Substitutions in a nanobody modelled against a bacterial DnaJ domain-containing protein

The starting design is a nanobody that lies across a largely helical surface of a bacterial DnaJ domain-containing protein, represented here by what may be a single domain. Every structure and binding effect described is computed, and none has been measured.

Target sequence: MHTVKLNGKEIKLFRDEVASHQKLAELIRKAERKCLRQLNLEDSATKAEIKARFKDLVKRHHPDLNRGDRRSEDKLREVIQAYNYLKQAGLV

Starting nanobody: QVQLQESGGGLVQAGGSLRLSCAASGNIFNINMSGWYRQAPGKEREFVASIVELDLTFYADSVKGRFTISRDNAKNTVYLQMNSLKPEDTAVYYCAVLAFLRSGLFILYDYWGQGTQVTVSS

In silico complex, binder last:
């Protein structure tokens, strides 16, 4: 019996189920890395670095600081979404 | 699935104060950004103030120093304290939020209130 962690929960599995959950865990980590890259961070980023980058990106892309630039509005939503994915994953 | 209830608008003399409230209800997992926007007759809707995660706040230049945005996470409520009101602040004020829902989908949704009238007389 093996224990794996998904969405902050520990799940106990028989051996035959481990390969399926290892594949899911790989996909989850791939999504986490994508979110880190969306924040212009490397995979080694600390929680403090992620929070600091989030604050910087929110300030840079807030629409009023960019005078109605719609690309900044879309980027702000992307930044909020990436940060919250990382938070749900326990990396922030 | 989310409803926003605005309150606190009304008629006030120039130099006065009002406090707007926006209470969010529904299947909310987390409110990630809350903001206030306003629209005067014949004008486009404009940004007033917002508050984002980690207590980041933003204000339009026209209201800095006079308006303060805050929130009460236990009540899912955002506030706009408006001081030193001017006739130019007369508008319908709209609350807007970006939120994740308890549905388990990881999608950031926009919700808007119906608006509350603020009228500042000379």
């Amino acid at each position: 019996m093996h224990t794996v962690k998904l969405n902050g929960k520990e799940i106990k599995l028989f051996r035959d189920e481990v390969a399926s959950h290892q594949k899911l865990a790989e996909l989850i980590r791939k999504a986490e890395r994508k979110c880190l890259r969306q924040l212009n961070l490397e995979d080694s980023a600390t929680k403090a670095e992620i929070k600091a980058r989030f604050k910087d990106l929110v300030k840079r892309h807030h629409p009023d600081l960019n005078r109605g630039d719609r690309r900044s509005e879309d980027k702000l939503r992307e930044v909020i979404q990436a940060y919250n994915y990382l938070k749900q994953a326990g990396l922030v | 699935q989310v409803q926003l209830q605005e309150s606190g608008g009304g008629l006030v003399q120039a130099g006065g104060s009002l406090r707007l409230s926006c209470a969010a209800s529904g299947n909310i997992f987390n409110i990630n950004m809350s903001g206030w926007y306003r629209q005067a007759p014949g004008k486009e809707r404009e940004f007033v103030a917002s508050i984002v995660e980690l207590d980041l706040t933003f204000y339009a230049d026209s209201v800095k120093g006079r308006f303060t945005i805050s929130r009460d996470n236990a009540k899912n409520t955002v506030y706009l304290q408006m001081n030193s009101l001017k006739p130019e602040d007369t508008a319908v004020y709209y609350c807007a939020v970006l939120a994740f829902l308890r549905s388990g989908l990881f999608i950031l949704y926009d919700y808007w209130g119906q608006g509350t009238q603020v009228t500042v007389s000379s």

Numbering runs sequentially along each chain and follows no antibody scheme. The nanobody's CDR2 loop covers the target's Phe54, Lys55 and Val58, and its Glu53 forms a salt bridge with target Lys87. Framework Phe47 rests against target His62 and Asp64. CDR1 and CDR3 share the target's stretch from Leu76 to Gln88, where nanobody Asp110 pairs with Arg77. Each step alters the best nanobody so far, called the parent sequence, and is compared with it.

1. What does Phe100Leu do in CDR3? Predicted binding is unchanged, so the parent sequence stays. The phenylalanine lies against target Gln81 and Asn84, while the smaller leucine keeps only Asn84. The extra reach of the ring seems to contribute little.

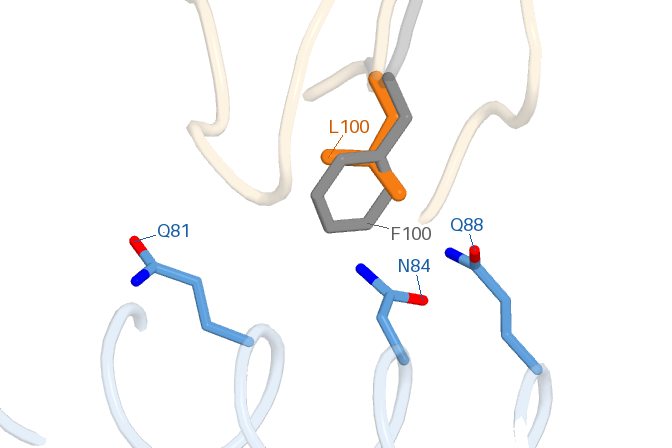
Phe100Leu beside target Gln81, Asn84 and Gln88, with the old side chain gray, the new one orange and target residues blue. Here and below, any dashes link polar atoms that lie close in one sampled model; the text counts only contacts that most of the models share.

2. How does Asn30Arg + Gly104Asn + Leu105Pro fare? It is predicted to be severely damaging and is dropped. In the parent, CDR1's Asn30 only grazes target Asn84 and Lys87, and the CDR3 pair makes no lasting contact, yet the variant cannot be placed reliably. Arginine might repel target Lys87, or losing glycine and gaining proline might distort CDR3; the effects cannot be separated.

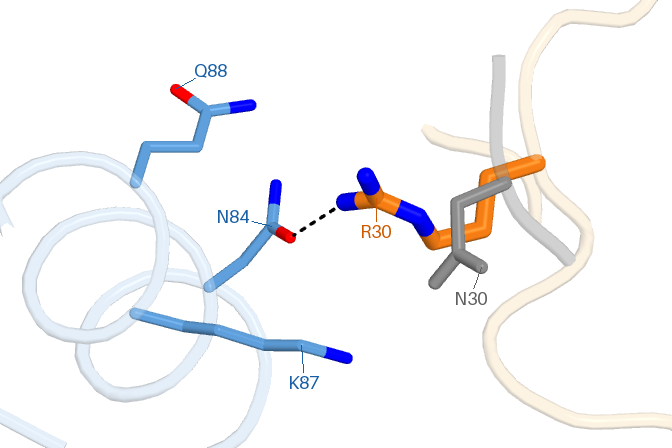
Asn30Arg with target Asn84, Lys87 and Gln88.

3. What follows from Leu56Gln in CDR2? Predicted binding is improved, and this becomes the parent sequence. Both side chains lie against target Lys55 and Val58, so the contacts do not explain the gain. A neutral amide may suit a spot beside a charged lysine better than a pure hydrocarbon does.

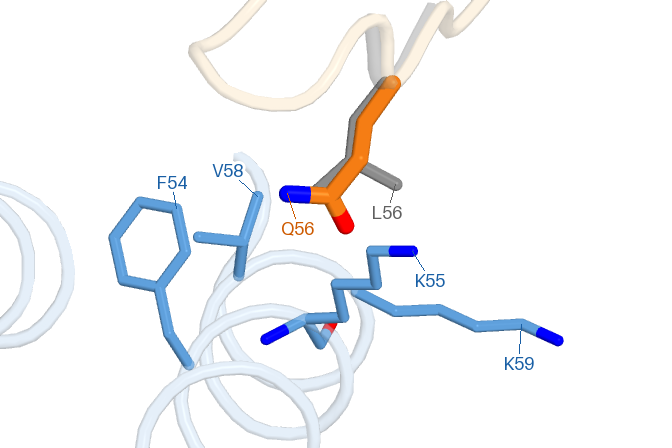
Leu56Gln with target Phe54, Lys55, Val58 and Lys59.

4. What happens when CDR3 receives Leu98Met + Phe106His + Asp110Ser? The combination is predicted to be tolerated, but is not kept. Position 98 remains marginal, His106 gives up phenylalanine's contact with target Gln88, and Ser110 replaces the salt bridge to target Arg77 with a hydrogen bond. Nanobody Gly104 and Leu108 gain backbone hydrogen bonds to target Gln88 and Gln81 respectively, which may offset the losses.

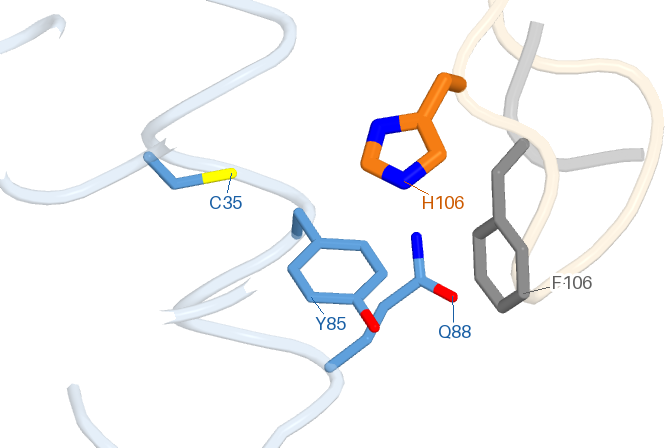
Phe106His with target Cys35, Tyr85 and Gln88.

5. What is the effect of Phe29Arg in CDR1? Predicted binding is essentially unchanged, and the parent stands. The ring rests on target Gln88, whereas the arginine only brushes it. Arginine can donate hydrogen bonds to an amide, but forms no steady one in this model.

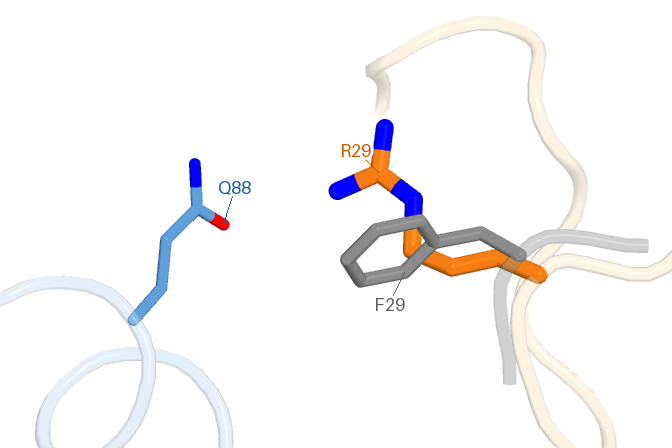
Phe29Arg beside target Gln88.

6. Does Phe106Tyr make a difference in CDR3? Predicted binding is about the same, so phenylalanine stays. Tyrosine trades contact with target Gln88 for contact with Gln81, Asn84 and Tyr85, and hydrogen bonds to the backbone of Gln81 and Tyr85. The site accommodates a polar ring, though these bonds may only repay the cost of removing water from it.

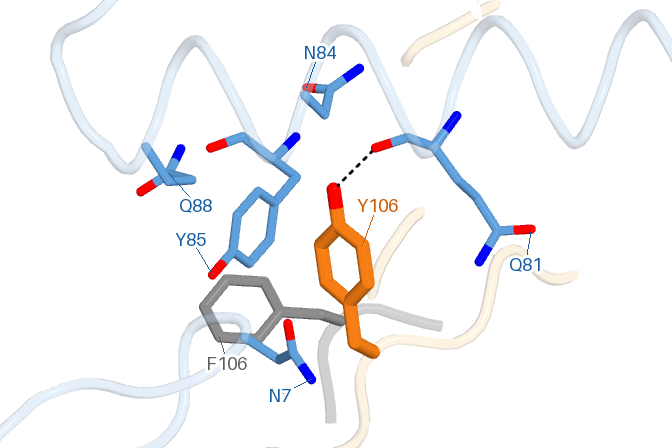
Phe106Tyr with target Gln81, Asn84, Tyr85 and Gln88.

7. What comes of Asn30Asp + Val52Gly + Phe106Leu, one in each CDR? Predicted binding is greatly reduced, and the set is discarded. No dependable pose emerges. Glycine removes the side chain that covers target Phe54 and Val58, a plausible cause, but the new charge near target Asn84 and Lys87 or the loss of the ring beside Gln88 could also matter.

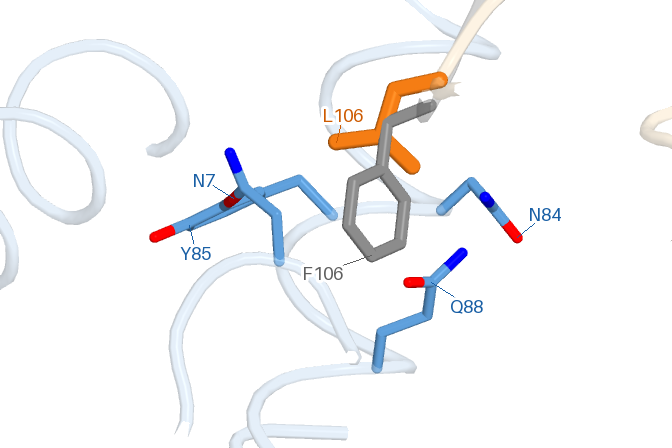
Phe106Leu with target Asn84, Tyr85 and Gln88.

8. And Asn32Ala + Leu98Met + Phe106His, spanning CDR1 and CDR3? This set is predicted to be advantageous and becomes the parent sequence. Ala32 gives up asparagine's hydrogen bond to target Asn84 and most of its contact with Ile80. Met98 stays peripheral, and His106 settles against target Tyr85. Nanobody Phe100 now reaches target Ile80, and the backbone of Leu108 bonds to target Gln81. Alanine may leave room for CDR3 to sit closer, although this step cannot assign the credit.

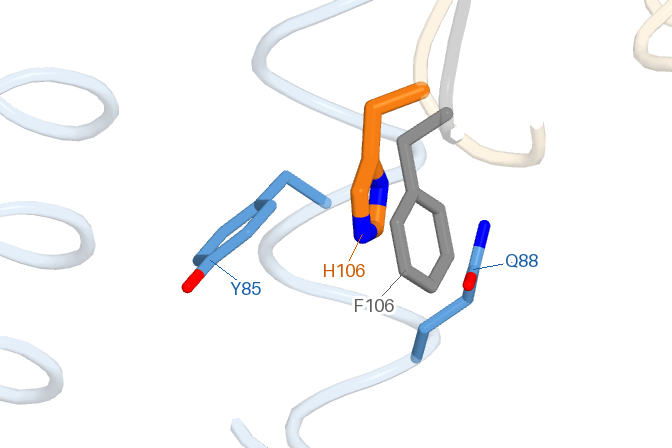
Phe106His with target Tyr85 and Gln88.

9. What does Glu53Asp do in CDR2? Predicted binding is reduced, so glutamate stays. Aspartate retains the salt bridge with target Lys87 but loses the hydrogen bond to Asn84 and the contacts with Phe54 and Tyr83. Nanobody Leu54 also leaves target Lys51 and Lys55, and a new salt bridge from nanobody Asp55 to target Lys55 does not compensate. Length appears to matter as well as charge.

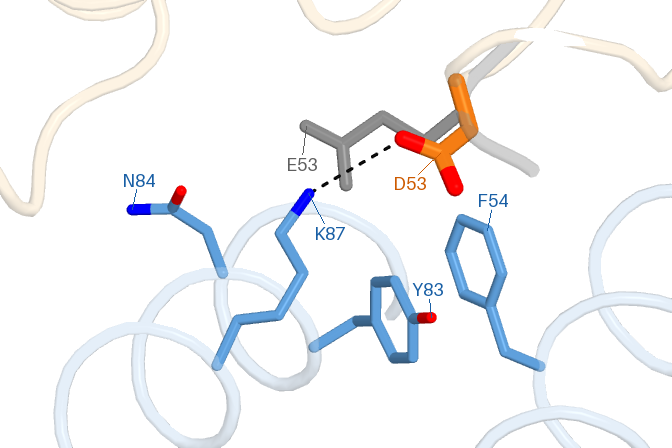
Glu53Asp with target Phe54, Tyr83, Asn84 and Lys87.

10. What if His106Phe restores the original CDR3 residue? The reversal is predicted to be tolerated, and the parent keeps histidine. Either ring lies against target Tyr85, with phenylalanine also reaching Gln88. This suggests that histidine is not the main source of the gain in step 8.

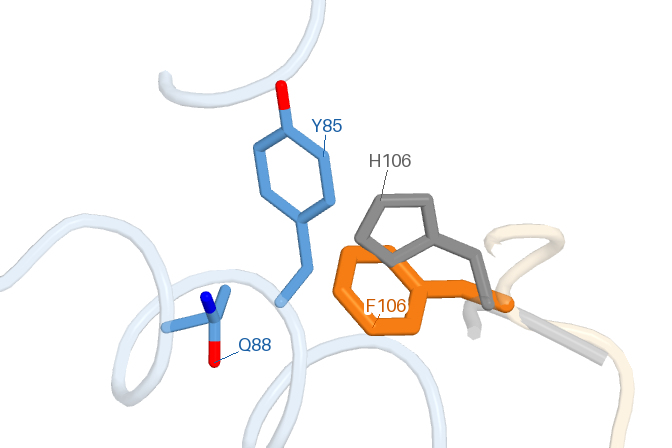
His106Phe with target Tyr85 and Gln88.

11. How does CDR3 respond to Ile107Pro? Predicted binding is unchanged, and proline is not adopted. Both residues merely skim target Gln81, but their neighbours rearrange. Nanobody Leu105 replaces His106 against target Tyr85, Leu108 releases target Gln81, and the backbone of Gly104 bonds to target Gln88. The loop seems to have several comparable ways of sitting.

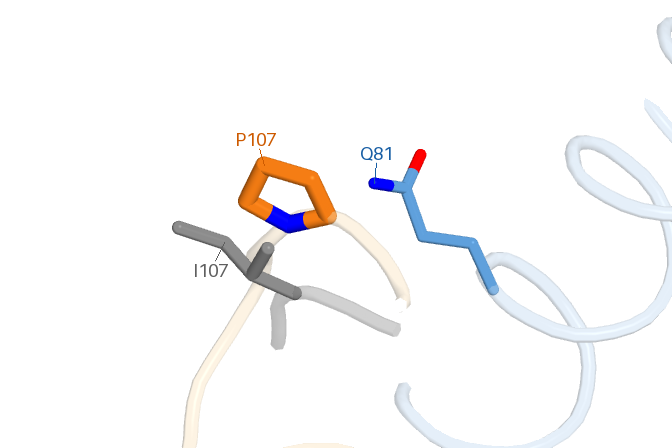
Ile107Pro beside target Gln81.

12. Does Phe29Leu matter in CDR1? It is predicted to be tolerated, leaving the parent as it is. Leucine makes only faint contact with target Gln88, where phenylalanine sits firmly. As in step 5, the ring appears dispensable.

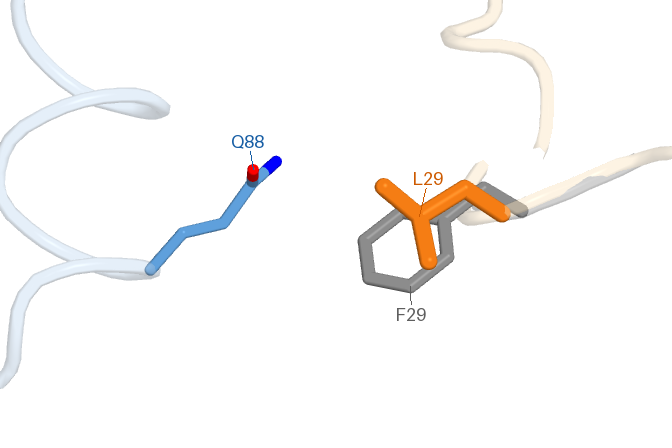
Phe29Leu beside target Gln88.

13. What about Phe58Leu in CDR2? It is predicted to be damaging and is rejected. Phenylalanine spans target Val58, Lys59 and His62, while leucine holds only His62. Nanobody Gln56 loses its contact with target Val58 too. A broad ring is probably needed to cover this patch.

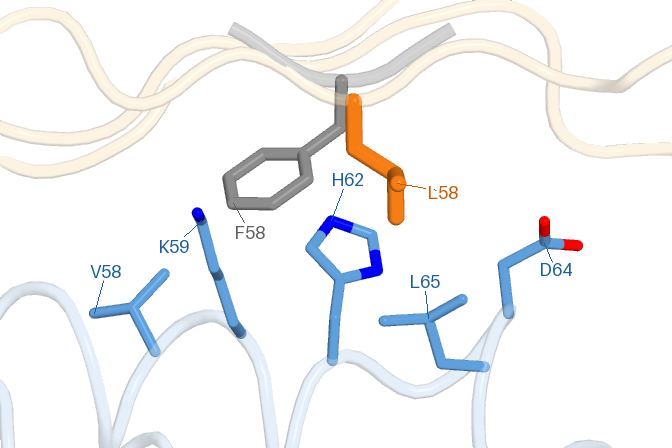
Phe58Leu with target Val58, Lys59, His62, Asp64 and Leu65.

14. Where does Ser50Gly + Leu54Phe + Leu105Phe lead, across CDR2 and CDR3? Predicted binding is sharply reduced, and none of these is kept. Gly50 cannot make serine's hydrogen bond to target His62, and nanobody Met33 loses that histidine as well. The new Phe54 adds target Tyr83 to leucine's contacts, and Phe105 makes a backbone hydrogen bond to target Asn84. Loosening around His62 may outweigh these additions, though no substitution is isolated.

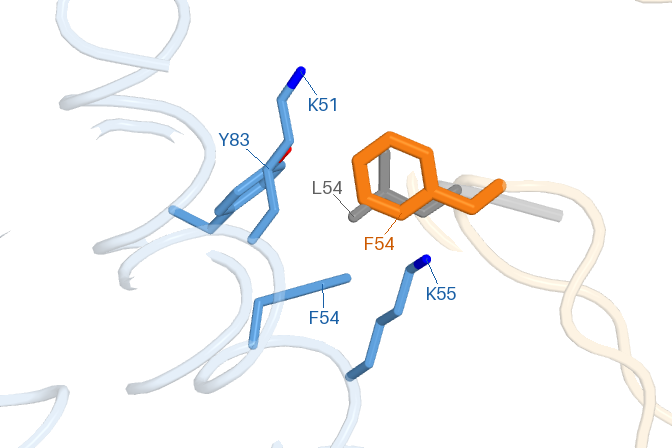
Leu54Phe with target Lys51, Phe54, Lys55 and Tyr83.

15. What does Phe29Arg do in the present parent? Predicted binding is improved, and the variant becomes the parent sequence. Arginine keeps the ring's close contact with target Gln88 and adds a hydrogen bond to it. Nanobody His106 gains contact with target Asn84 and bonds to the backbone of Gln81 and Tyr85, while Leu108 loses its bond to target Gln81. The contrast with step 5 suggests that arginine's value depends on the substitutions acquired in step 8.

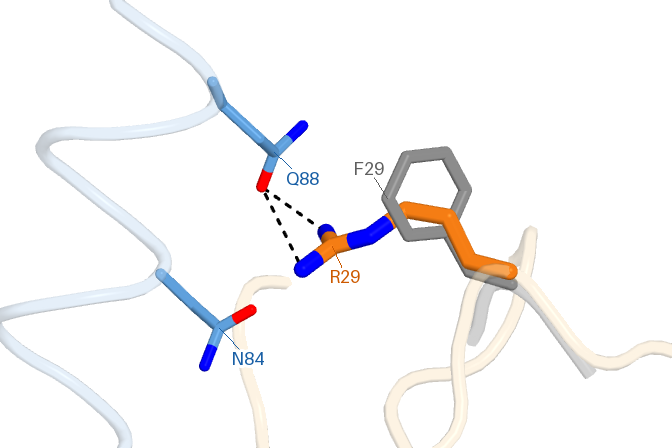
Phe29Arg with target Asn84 and Gln88.

16. How does Gln56Glu fare in CDR2? It is predicted to be strongly damaging, so glutamine remains. Although glutamate might be expected to pair with target Lys55, it loses glutamine's contacts with both Lys55 and Val58. The pose shifts, and CDR3 loses hydrogen bonds to target Arg77 and Tyr85. Another negative charge near the nanobody's Glu53 and Asp55 may be unfavorable, which would fit the acceptance of uncharged leucine and glutamine.

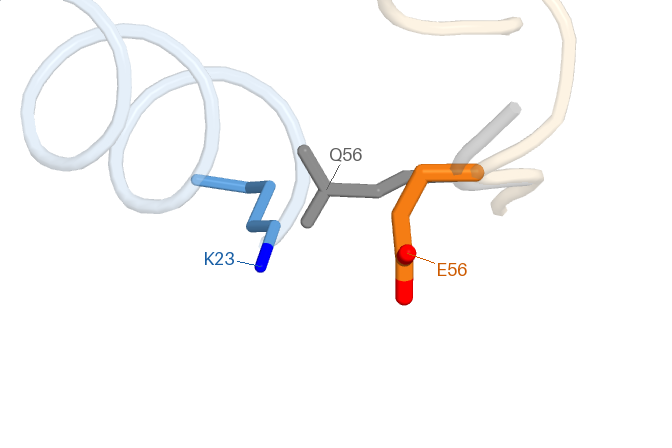
Gln56Glu with target Lys23, showing the parent nanobody laid onto the variant's pose.

17. What results from Asn30Trp + Glu53Val + Tyr109Arg, again one in each CDR? Predicted binding is greatly reduced, and the parent is retained. The variant has no trustworthy placement. In the parent, Asn30 and Glu53 hydrogen bond to target Asn84, Glu53 pairs with target Lys87, and Tyr109 makes no lasting contact. Neither tryptophan nor valine is likely to reproduce those polar bonds. Step 9 makes the loss of glutamate a suspect, without proving it responsible.

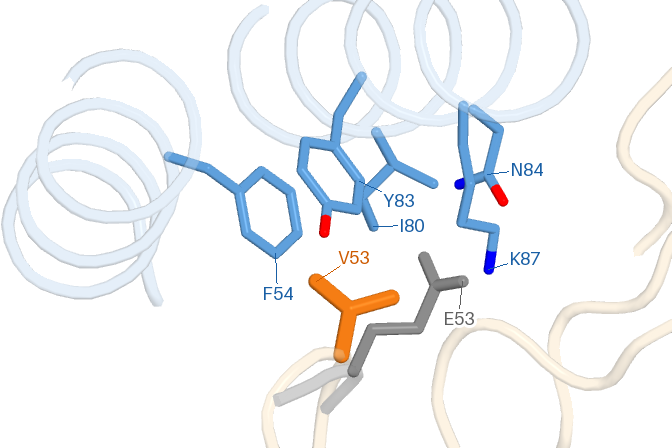
Glu53Val with target Phe54, Ile80, Tyr83, Asn84 and Lys87, showing the variant laid onto the parent's pose.

18. What if Ala32Asn + Gln56Leu + His106Phe returns these positions to their starting residues? The set is predicted to be severely damaging and is dropped. Asn32 regains target Ile80 and Asn84, but nanobody Asn30 loses its own bond to that asparagine. Leu56 keeps glutamine's contacts. Phe106 lies against target Asn84, Tyr85 and Gln88 without histidine's hydrogen bonds, and nanobody Arg29 loosens from target Gln88. Any of the reversals could contribute.

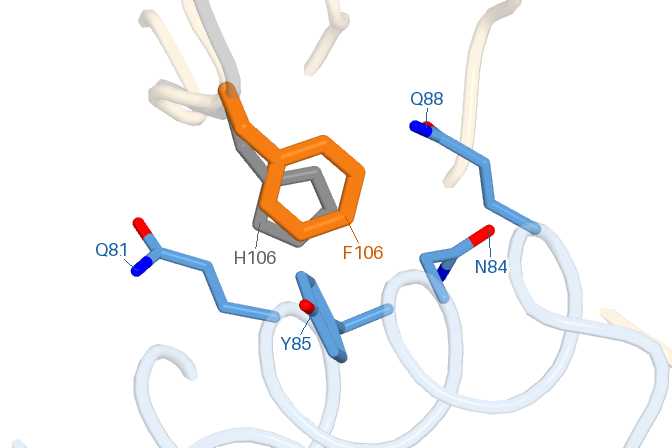
His106Phe with target Gln81, Asn84, Tyr85 and Gln88.

19. What does Ala32Asn do alone? Predicted binding is greatly reduced, so alanine stays. Asparagine again touches target Ile80 and hydrogen bonds to Asn84, both of which alanine only grazes. Meanwhile nanobody Phe100 loses target Ile80, Arg29 loosens from target Gln88, and His106 loses its bond to the backbone of target Gln81. New CDR3 contacts elsewhere do not make up for this. The larger side chain seems to displace more useful interactions, which supports a role for alanine in step 8.

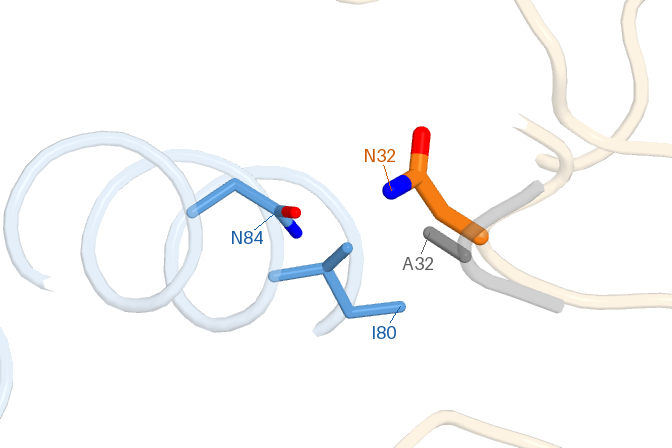
Ala32Asn with target Ile80 and Asn84.

The best design is the one from step 15, carrying Phe29Arg + Asn32Ala + Leu56Gln + Leu98Met + Phe106His. Its predicted binding is greatly improved over the start, and its interface is modelled with confidence.

Final nanobody: QVQLQESGGGLVQAGGSLRLSCAASGNIRNIAMSGWYRQAPGKEREFVASIVELDQTFYADSVKGRFTISRDNAKNTVYLQMNSLKPEDTAVYYCAVMAFLRSGLHILYDYWGQGTQVTVSS

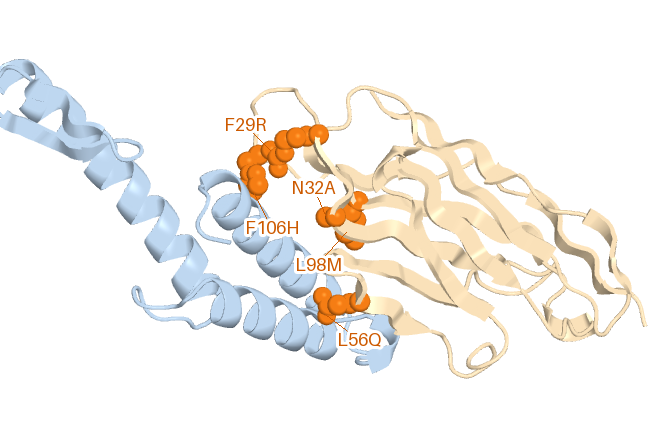
The whole final complex, with the target pale blue, the nanobody pale orange and side chains that differ from the start as orange spheres.

What, then, does this target want from a binder? In CDR2, the predictions favor a full-length glutamate at 53 reaching target Asn84 and Lys87, an aromatic ring at 58 covering target Val58 to His62, and neutral glutamine at 56 beside target Lys55. Nanobody Ser50 at target His62 and Val52 over target Phe54 also look worth keeping, though they are changed only in combinations.

Along the target's Arg77 to Gln88 stretch, the predictions favor small alanine at nanobody position 32 and, in that setting, arginine at 29 bonding to target Gln88. In CDR3, Phe100, His106, Leu108 and Asp110 carry the contacts, but the loop is more forgiving: leucine at 100 and either phenylalanine or tyrosine at 106 are tolerated in the earlier parents. The models argue against shortening the acid at 53, shrinking the ring at 58, putting a negative charge at 56, or restoring asparagine at 32, even though it makes a hydrogen bond of its own.